Nanobody substitutions against a Ruminococcus KTSC domain protein

The target is a KTSC domain-containing protein from Ruminococcus sp. AM42-11, possibly a single domain of the full protein.

Target sequence: MKKVYIKFLFITKKVECYKINKRIKDVFNSAVYDQNRRISMAMMEGKKHTTFIFANDEYYFNPWNTYKKQYRQILFDMGMKYYKRYKIDGDKISWD

The binder is a 118-residue nanobody.

Starting sequence: QVQLQESGGGLVQAGGSLRLSCAASAANFSNYVMGWYRQAPGKERAAAAAAADSPYTKAADSVKGRFTISRDNAKNTVYLQMNSLKPEDTAVYYCAAVDISIAFTLYWGQGTQVTVSS

Modelled complex:
Amino acid sequence: MKKVYIKFLFITKKVECYKINKRIKDVFNSAVYDQNRRISMAMMEGKKHTTFIFANDEYYFNPWNTYKKQYRQILFDMGMKYYKRYKIDGDKISWD
Amino acid sequence: QVQLQESGGGLVQAGGSLRLSCAASAANFSNYVMGWYRQAPGKERAAAAAAADSPYTKAADSVKGRFTISRDNAKNTVYLQMNSLKPEDTAVYYCAAVDISIAFTLYWGQGTQVTVSS
Repeated sequence: MKKVYIKFLFITKKVECYKINKRIKDVFNSAVYDQNRRISMAMMEGKKHTTFIFANDEYYFNPWNTYKKQYRQILFDMGMKYYKRYKIDGDKISWD
Repeated sequence: QVQLQESGGGLVQAGGSLRLSCAASAANFSNYVMGWYRQAPGKERAAAAAAADSPYTKAADSVKGRFTISRDNAKNTVYLQMNSLKPEDTAVYYCAAVDISIAFTLYWGQGTQVTVSS
């Protein structure tokens, strides 16, 4: 009984960790699309920079993005790695 | 890779109108930001208008209110409606595209000449 109960709790915790990791991945992919859309529009406008949304608090406070707020630090770290080819200074992302 | 073909350029009197078209050969046209640049004689190529895959559009301040960009994703086509044309609008107009998935490279069309006479 006790060993079976402990094994069940361990399996349940693994399932919850998987769900959290999948949500973070889905949220990050959505944020990457949003960031790339901003970069693409700015490039088409002839600009050399735009907002780096992973460092922008107003992006996380948007009612449509409320669950992104709890993943702010991990999303920021992932965004900094993903956009290494760009120049990032605070909430500003730039290209030549 | 996307290929872009402009059409609709020509000679027009000041105050007149023209509609430019750009046909794109792309597997996923909605994944592109489309736009128009222009290059007047002796000047650098400059942005004129941009349109994302949604109703997000932007026009340069110099043509705001006179030029309207639109797109038809079903036809893989972007349009530039140019009204109240002035001699200073004389330029080669280029269709441009950026693939949102990459967000790094502009693709260019061959250009179409627009000449506005007084």

The site on the target comprises a helical stretch from Tyr33 to Glu45 and the loop residues Gly46, Lys47, Arg85 and Tyr86. Both chains are numbered sequentially, with no antibody numbering scheme. All structures and binding effects described here are computed rather than measured.

1. What does Val98Ile, in CDR3, do to the starting design? Result: Predicted affinity is essentially unchanged. Valine rests against target Ser40, and isoleucine, one carbon larger, also reaches Met43 and Met44, while binder Ser101 gains a backbone hydrogen bond to target Asn36. The extra contacts bring no clear benefit, so valine stays.

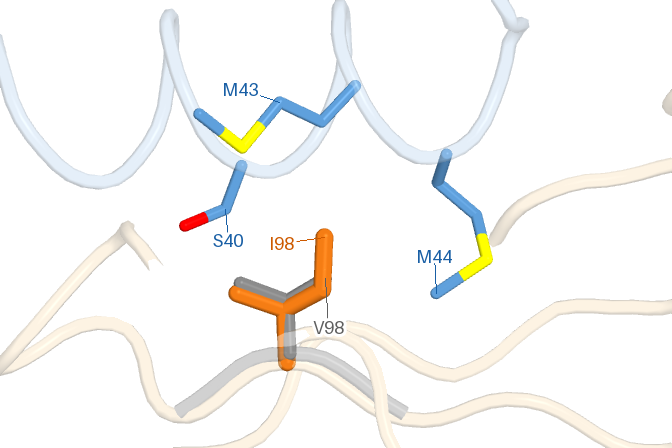
Val98Ile with target Ser40, Met43 and Met44; in all close-ups the old side chain is gray, the new one orange and target residues blue. These views use one predicted model apiece and draw its polar contacts as dashes; some don't hold up in repeat predictions, and the text doesn't count them.

2. How does Ala103Val fare, further along CDR3? Result: It underperforms in silico. Alanine lies against target Asn36 and Ile39, and its backbone hydrogen-bonds to Tyr86. The valine variant cannot be placed reliably on the target, perhaps because a side chain branching so near the backbone fits poorly here.

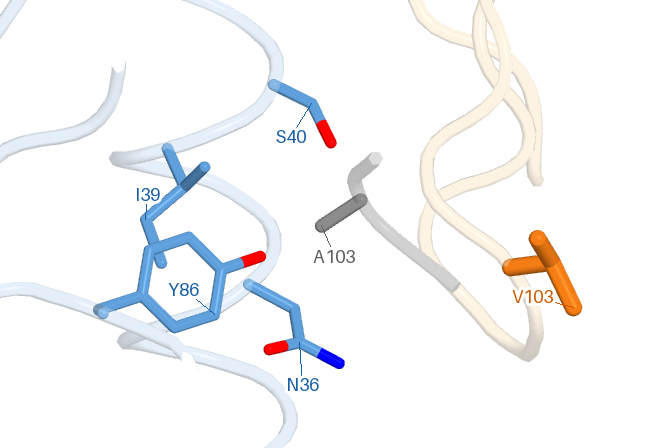
Ala103Val, laid onto the earlier design's pose, with target Asn36, Ile39, Ser40 and Tyr86.

3. What follows from Ala50Lys in CDR2? Result: The calculation strongly disfavors it. Alanine nestles against target Met41 and Met44, whereas lysine leaves the binding arrangement uncertain. A long, charged side chain probably finds neither room nor a polar partner between these methionines.

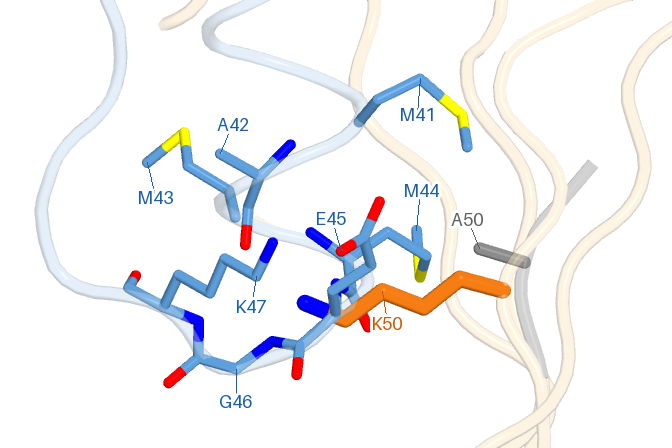
Ala50Lys, laid onto the earlier design's pose, with target Met41 through Lys47.

4. Does the isomer swap Ile100Leu in CDR3 matter? Result: It is expected to reduce affinity. Isoleucine touches target Tyr33, Asn36 and Arg37. Leucine keeps the backbone hydrogen bond to Asn36 but packs only against Arg37, and binder Ala50 loses target Met41. A few contacts appear elsewhere, yet isoleucine's branching seems to match this face of the helix better.

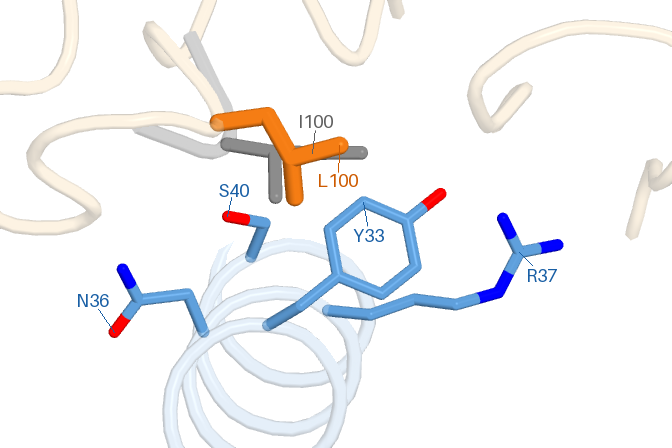
Ile100Leu with target Tyr33, Asn36, Arg37 and Ser40.

5. What is the effect of Ser101Arg, next door in CDR3? Result: The variant outperforms the starting design in silico and becomes the best design so far. Serine only grazes target Asn36, while arginine forms a backbone hydrogen bond to it. That bond also appears in trials 1 and 4 without improvement, so the contacts do not fully explain the gain.

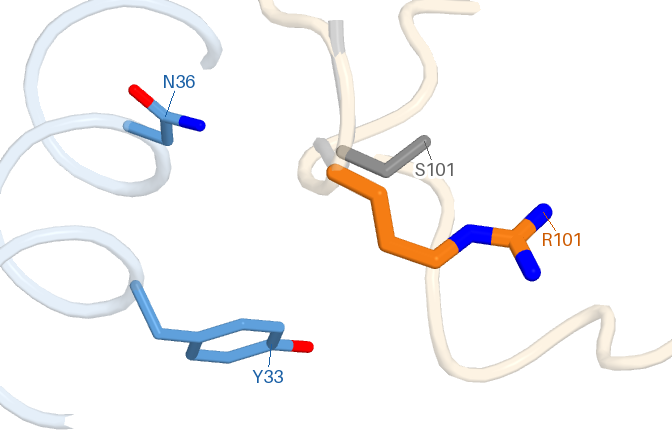
Ser101Arg with target Tyr33 and Asn36.

6. With Arg101 in place, how does Asp53Thr/Arg101Tyr compare? Result: The pair is heavily disfavored by the calculation. Beforehand, CDR2's Asp53 forms a salt bridge with target Arg37, and Arg101 bonds to target Asn36. Afterward, no dependable complex emerges. Threonine removes a complementary charge and tyrosine introduces a rigid ring, but their effects cannot be separated.

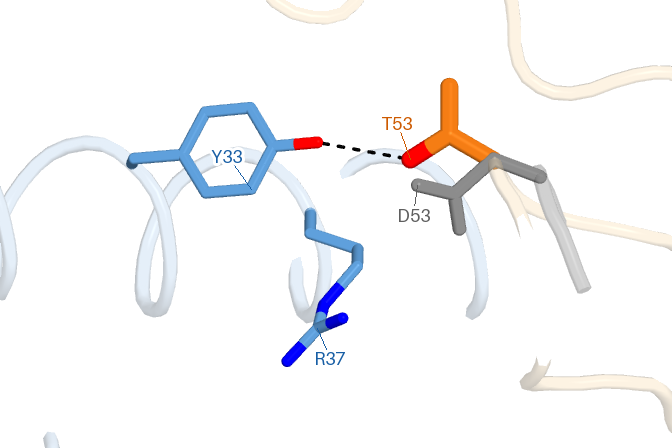
Asp53Thr with target Tyr33 and Arg37.

7. What happens with Ala103Pro in CDR3? Result: This substitution is expected to enhance affinity and is carried forward with Arg101. Proline retains alanine's contacts with target Asn36 and Ile39 and the backbone hydrogen bond to Tyr86, although binder Asp53 loses its salt bridge. Unlike valine, proline ties its side chain back onto the backbone, which may hold the loop in a suitable shape.

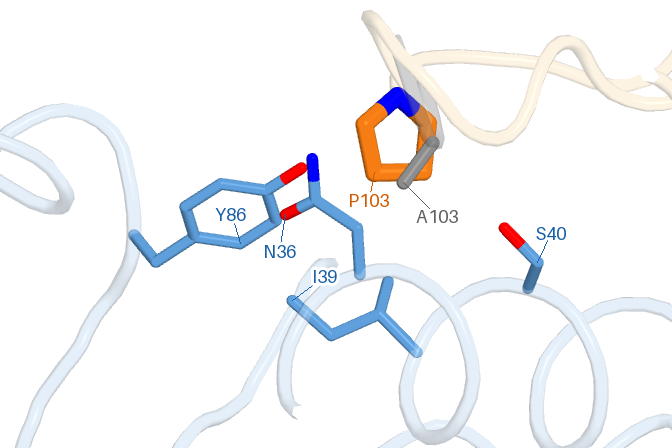
Ala103Pro with target Asn36, Ile39, Ser40 and Tyr86.

8. How does the design respond to Val98Phe in CDR3? Result: It underperforms badly in silico. Valine sits against target Ser40, but with phenylalanine the model settles on no trustworthy placement. Since isoleucine is tolerated, the space seems to accept one more carbon but not an aromatic ring.

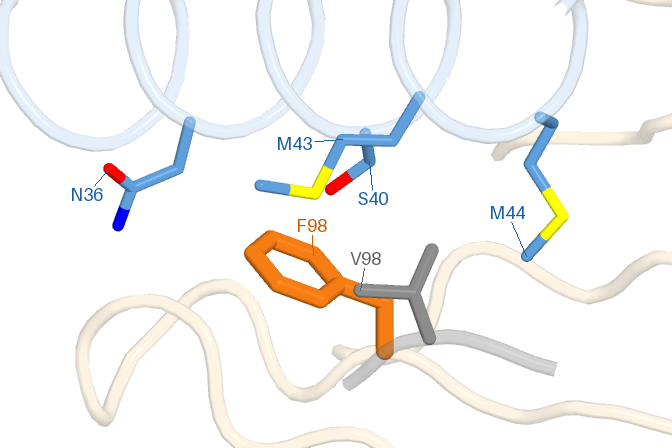
Val98Phe with target Asn36, Ser40, Met43 and Met44.

9. What do two CDR3 asparagines, Pro103Asn/Leu106Asn, produce? Result: A large reduction in affinity is expected. Pro103 lies against target Asn36 and Ile39, and Leu106 against target Met44, while the variant's position is uncertain. Polar amides plausibly suit these largely nonpolar contacts poorly, though either substitution could be responsible.

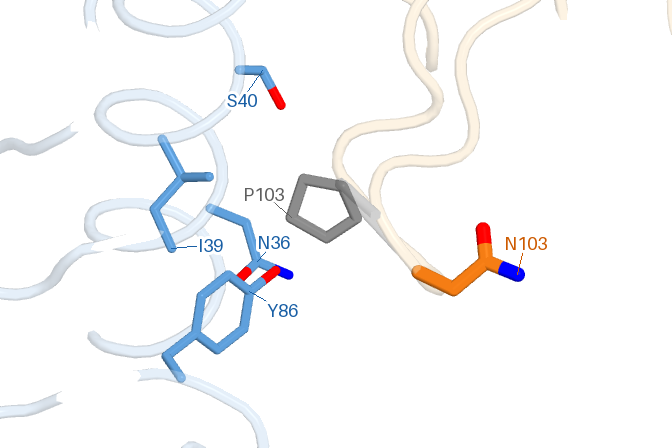
Pro103Asn, laid onto the earlier design's pose, with target Asn36, Ile39, Ser40 and Tyr86.

10. How does Val33Tyr/Gly35Asn in CDR1 fare? Result: The calculation disfavors it by a wide margin. Binder Val33 fits against target Ser40, Met41 and Met44, and Gly35 just brushes Met44. The variant yields no reliable complex. Both substitutions add bulk facing the helix, so crowding is a reasonable inference, without singling out either.

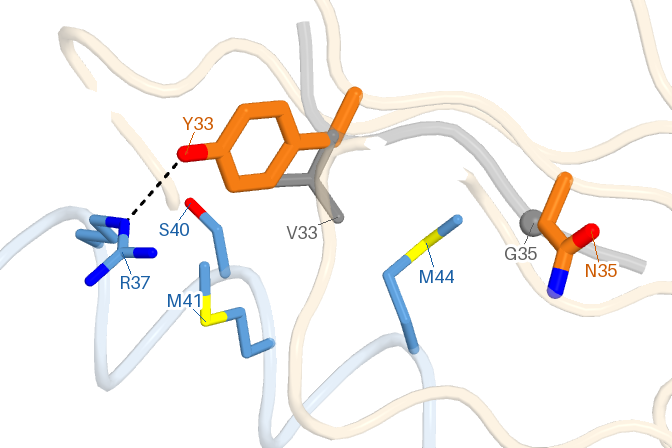
Val33Tyr/Gly35Asn with target Arg37, Ser40, Met41 and Met44.

11. What does Lys58Arg do in CDR2? Result: The two designs are about level in silico, so lysine stays. Lysine touches target Glu45 and sits near the like-charged Lys47. Arginine keeps Glu45, adds Met41 and no longer shows that close approach, while binder Asp53 hydrogen-bonds to target Tyr33. Either long, positive side chain appears to serve.

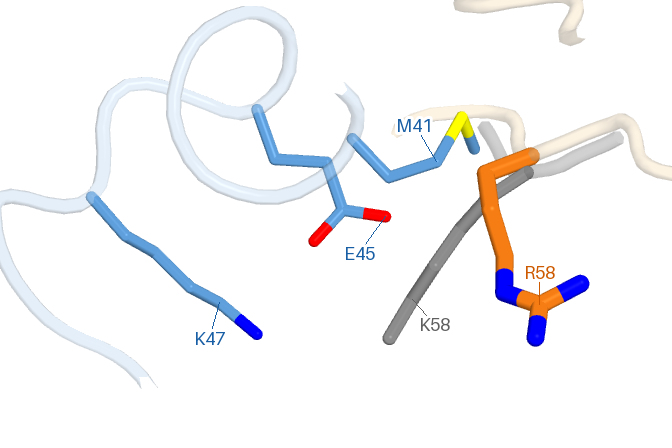
Lys58Arg with target Met41, Glu45 and Lys47.

12. What comes of Pro103Arg/Phe104Tyr in CDR3? Result: This variant greatly underperforms the best design so far in silico. Pro103 fits against target Asn36 and Ile39, and Phe104 against target Arg85 and Tyr86; the variant has no dependable placement. Arginine may be too large for proline's space, but tyrosine's added hydroxyl could also contribute.

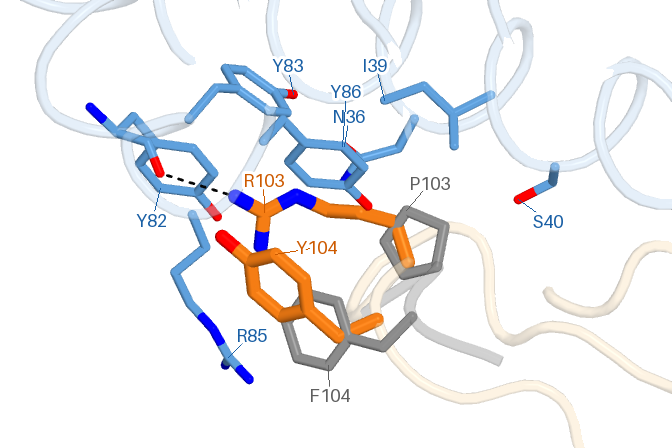
Pro103Arg/Phe104Tyr with target Asn36, Ile39, Ser40, Tyr82, Tyr83, Arg85 and Tyr86.

13. How does Leu106Ala alone, late in CDR3, compare? Result: It is expected to reduce affinity sharply. Leucine reaches target Met44, whereas alanine makes no lasting contact. Binder Tyr37, Arg101 and Pro103 also lose hydrogen bonds to target Gly46, Asn36 and Tyr86, respectively, and new packing by Ala52 and Val98 does not compensate. Leucine's nonpolar bulk probably helps seat the wider interface.

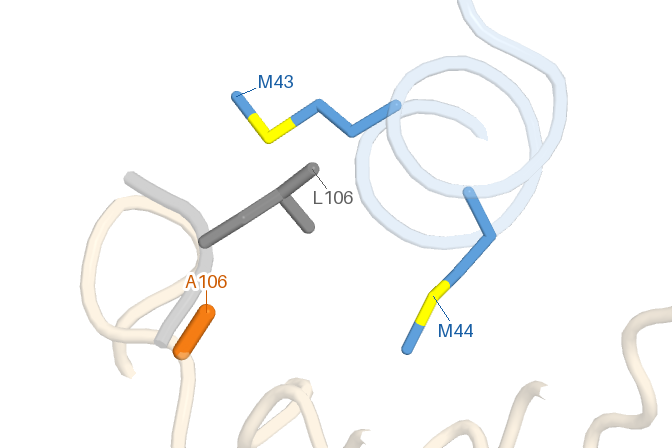
Leu106Ala with target Met43 and Met44.

14. What about Gly35Asn/Phe104Tyr, spanning CDR1 and CDR3? Result: The combination is strongly disfavored by the calculation. Gly35 originally skims target Met44 and Phe104 meets target Arg85 and Tyr86, but the variant cannot be positioned with confidence. Each substitution adds polar bulk and appears in another poorly scoring pair, yet neither is tested alone.

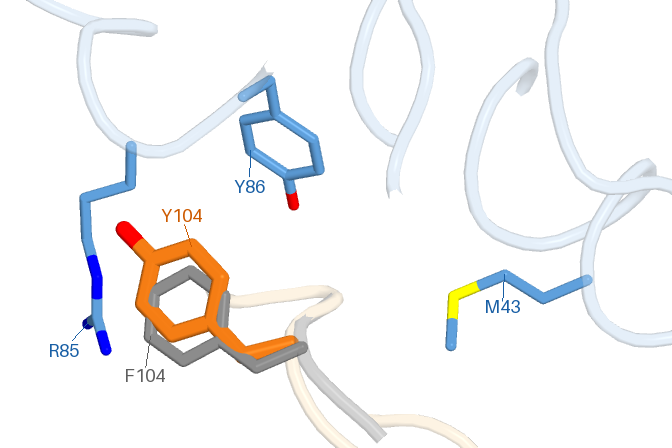
Phe104Tyr with target Met43, Arg85 and Tyr86.

15. What do the hydroxyl side chains of Val33Thr/Asp53Ser, in CDR1 and CDR2, change? Result: The variant underperforms in silico. Threonine hydrogen-bonds to target Ser40 and still touches Met44, but gives up valine's contact with Met41. Asp53 has no steady contact in the best design so far, and serine merely grazes target Arg37. Lost nonpolar packing may outweigh the new bond, though the lost charge could also matter.

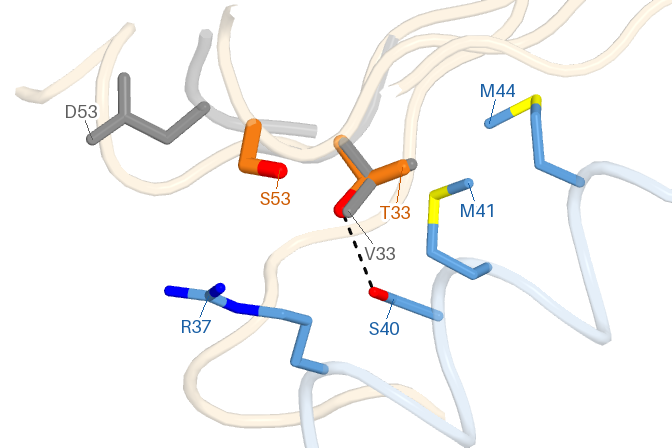
Val33Thr/Asp53Ser with target Arg37, Ser40, Met41 and Met44.

16. How does Asn31Leu/Phe104Gly, in CDR1 and CDR3, fare? Result: The calculation favors it, and both substitutions are kept. Asn31 has no stable contact, whereas leucine lies against target Tyr33. Glycine abandons phenylalanine's packing with target Arg85 and Tyr86 and only brushes Met43. Binder Asp53 now packs against and hydrogen-bonds to target Tyr33 and regains its salt bridge with Arg37, while Pro103 loses its bond to target Tyr86 and Leu106 leaves target Met44, lying against Met43 instead. The binder may sit better on the helix, but neither substitution can be credited alone.

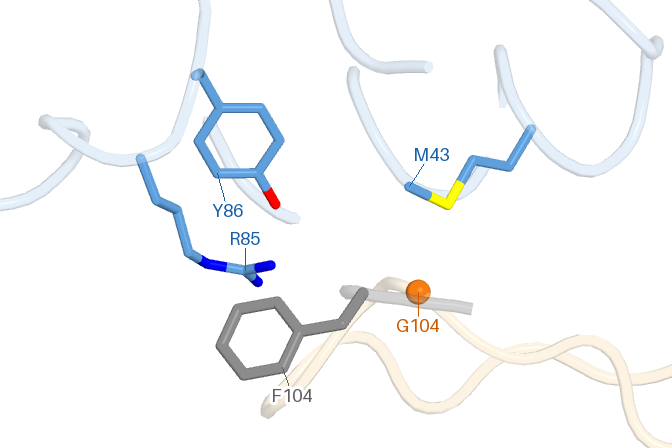
Phe104Gly with target Met43, Arg85 and Tyr86.

The best design overall carries Asn31Leu/Ser101Arg/Ala103Pro/Phe104Gly. It far outperforms the starting design in silico, and its interface is predicted with confidence.

Final sequence: QVQLQESGGGLVQAGGSLRLSCAASAANFSLYVMGWYRQAPGKERAAAAAAADSPYTKAADSVKGRFTISRDNAKNTVYLQMNSLKPEDTAVYYCAAVDIRIPGTLYWGQGTQVTVSS

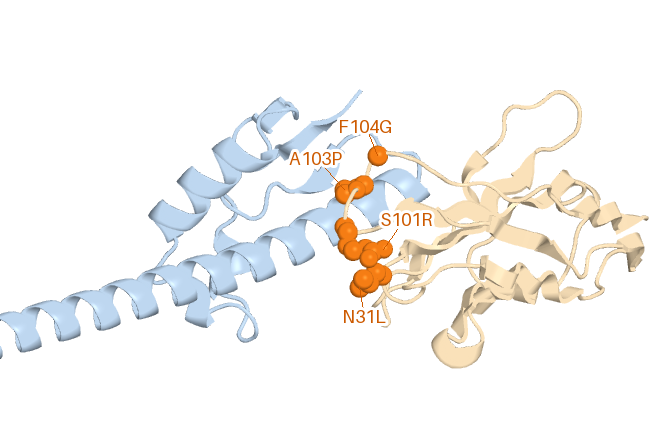
The whole final complex, with the target pale blue, the binder pale orange and side chains that differ from the start as orange spheres.

The predictions favor a close, largely nonpolar fit along the target helix. Target Ser40, Met41, Met43 and Met44 are covered by compact binder residues (Val33, Ala50, Ala52, Ala96 and Val98) and the longer Leu106, while framework Tyr37 hydrogen-bonds to the Met44 backbone. Around target Tyr33, Asn36, Arg37 and Ile39, the favored binder has isoleucine at 100, arginine at 101 and proline at 103, with nonpolar Leu31 and acidic Asp53 alongside. Binder position 58 accepts lysine or arginine beside target Glu45, and packing against target Arg85 and Tyr86 appears dispensable.

The predictions argue against lysine at binder position 50, phenylalanine at 98, leucine at 100, valine at 103 and shortening Leu106 to alanine. Larger or more polar residues at 33, 35, 103 and 104, and removal of Asp53, also warrant caution, though that evidence comes from paired substitutions. Additional contacts alone do not ensure better predicted affinity.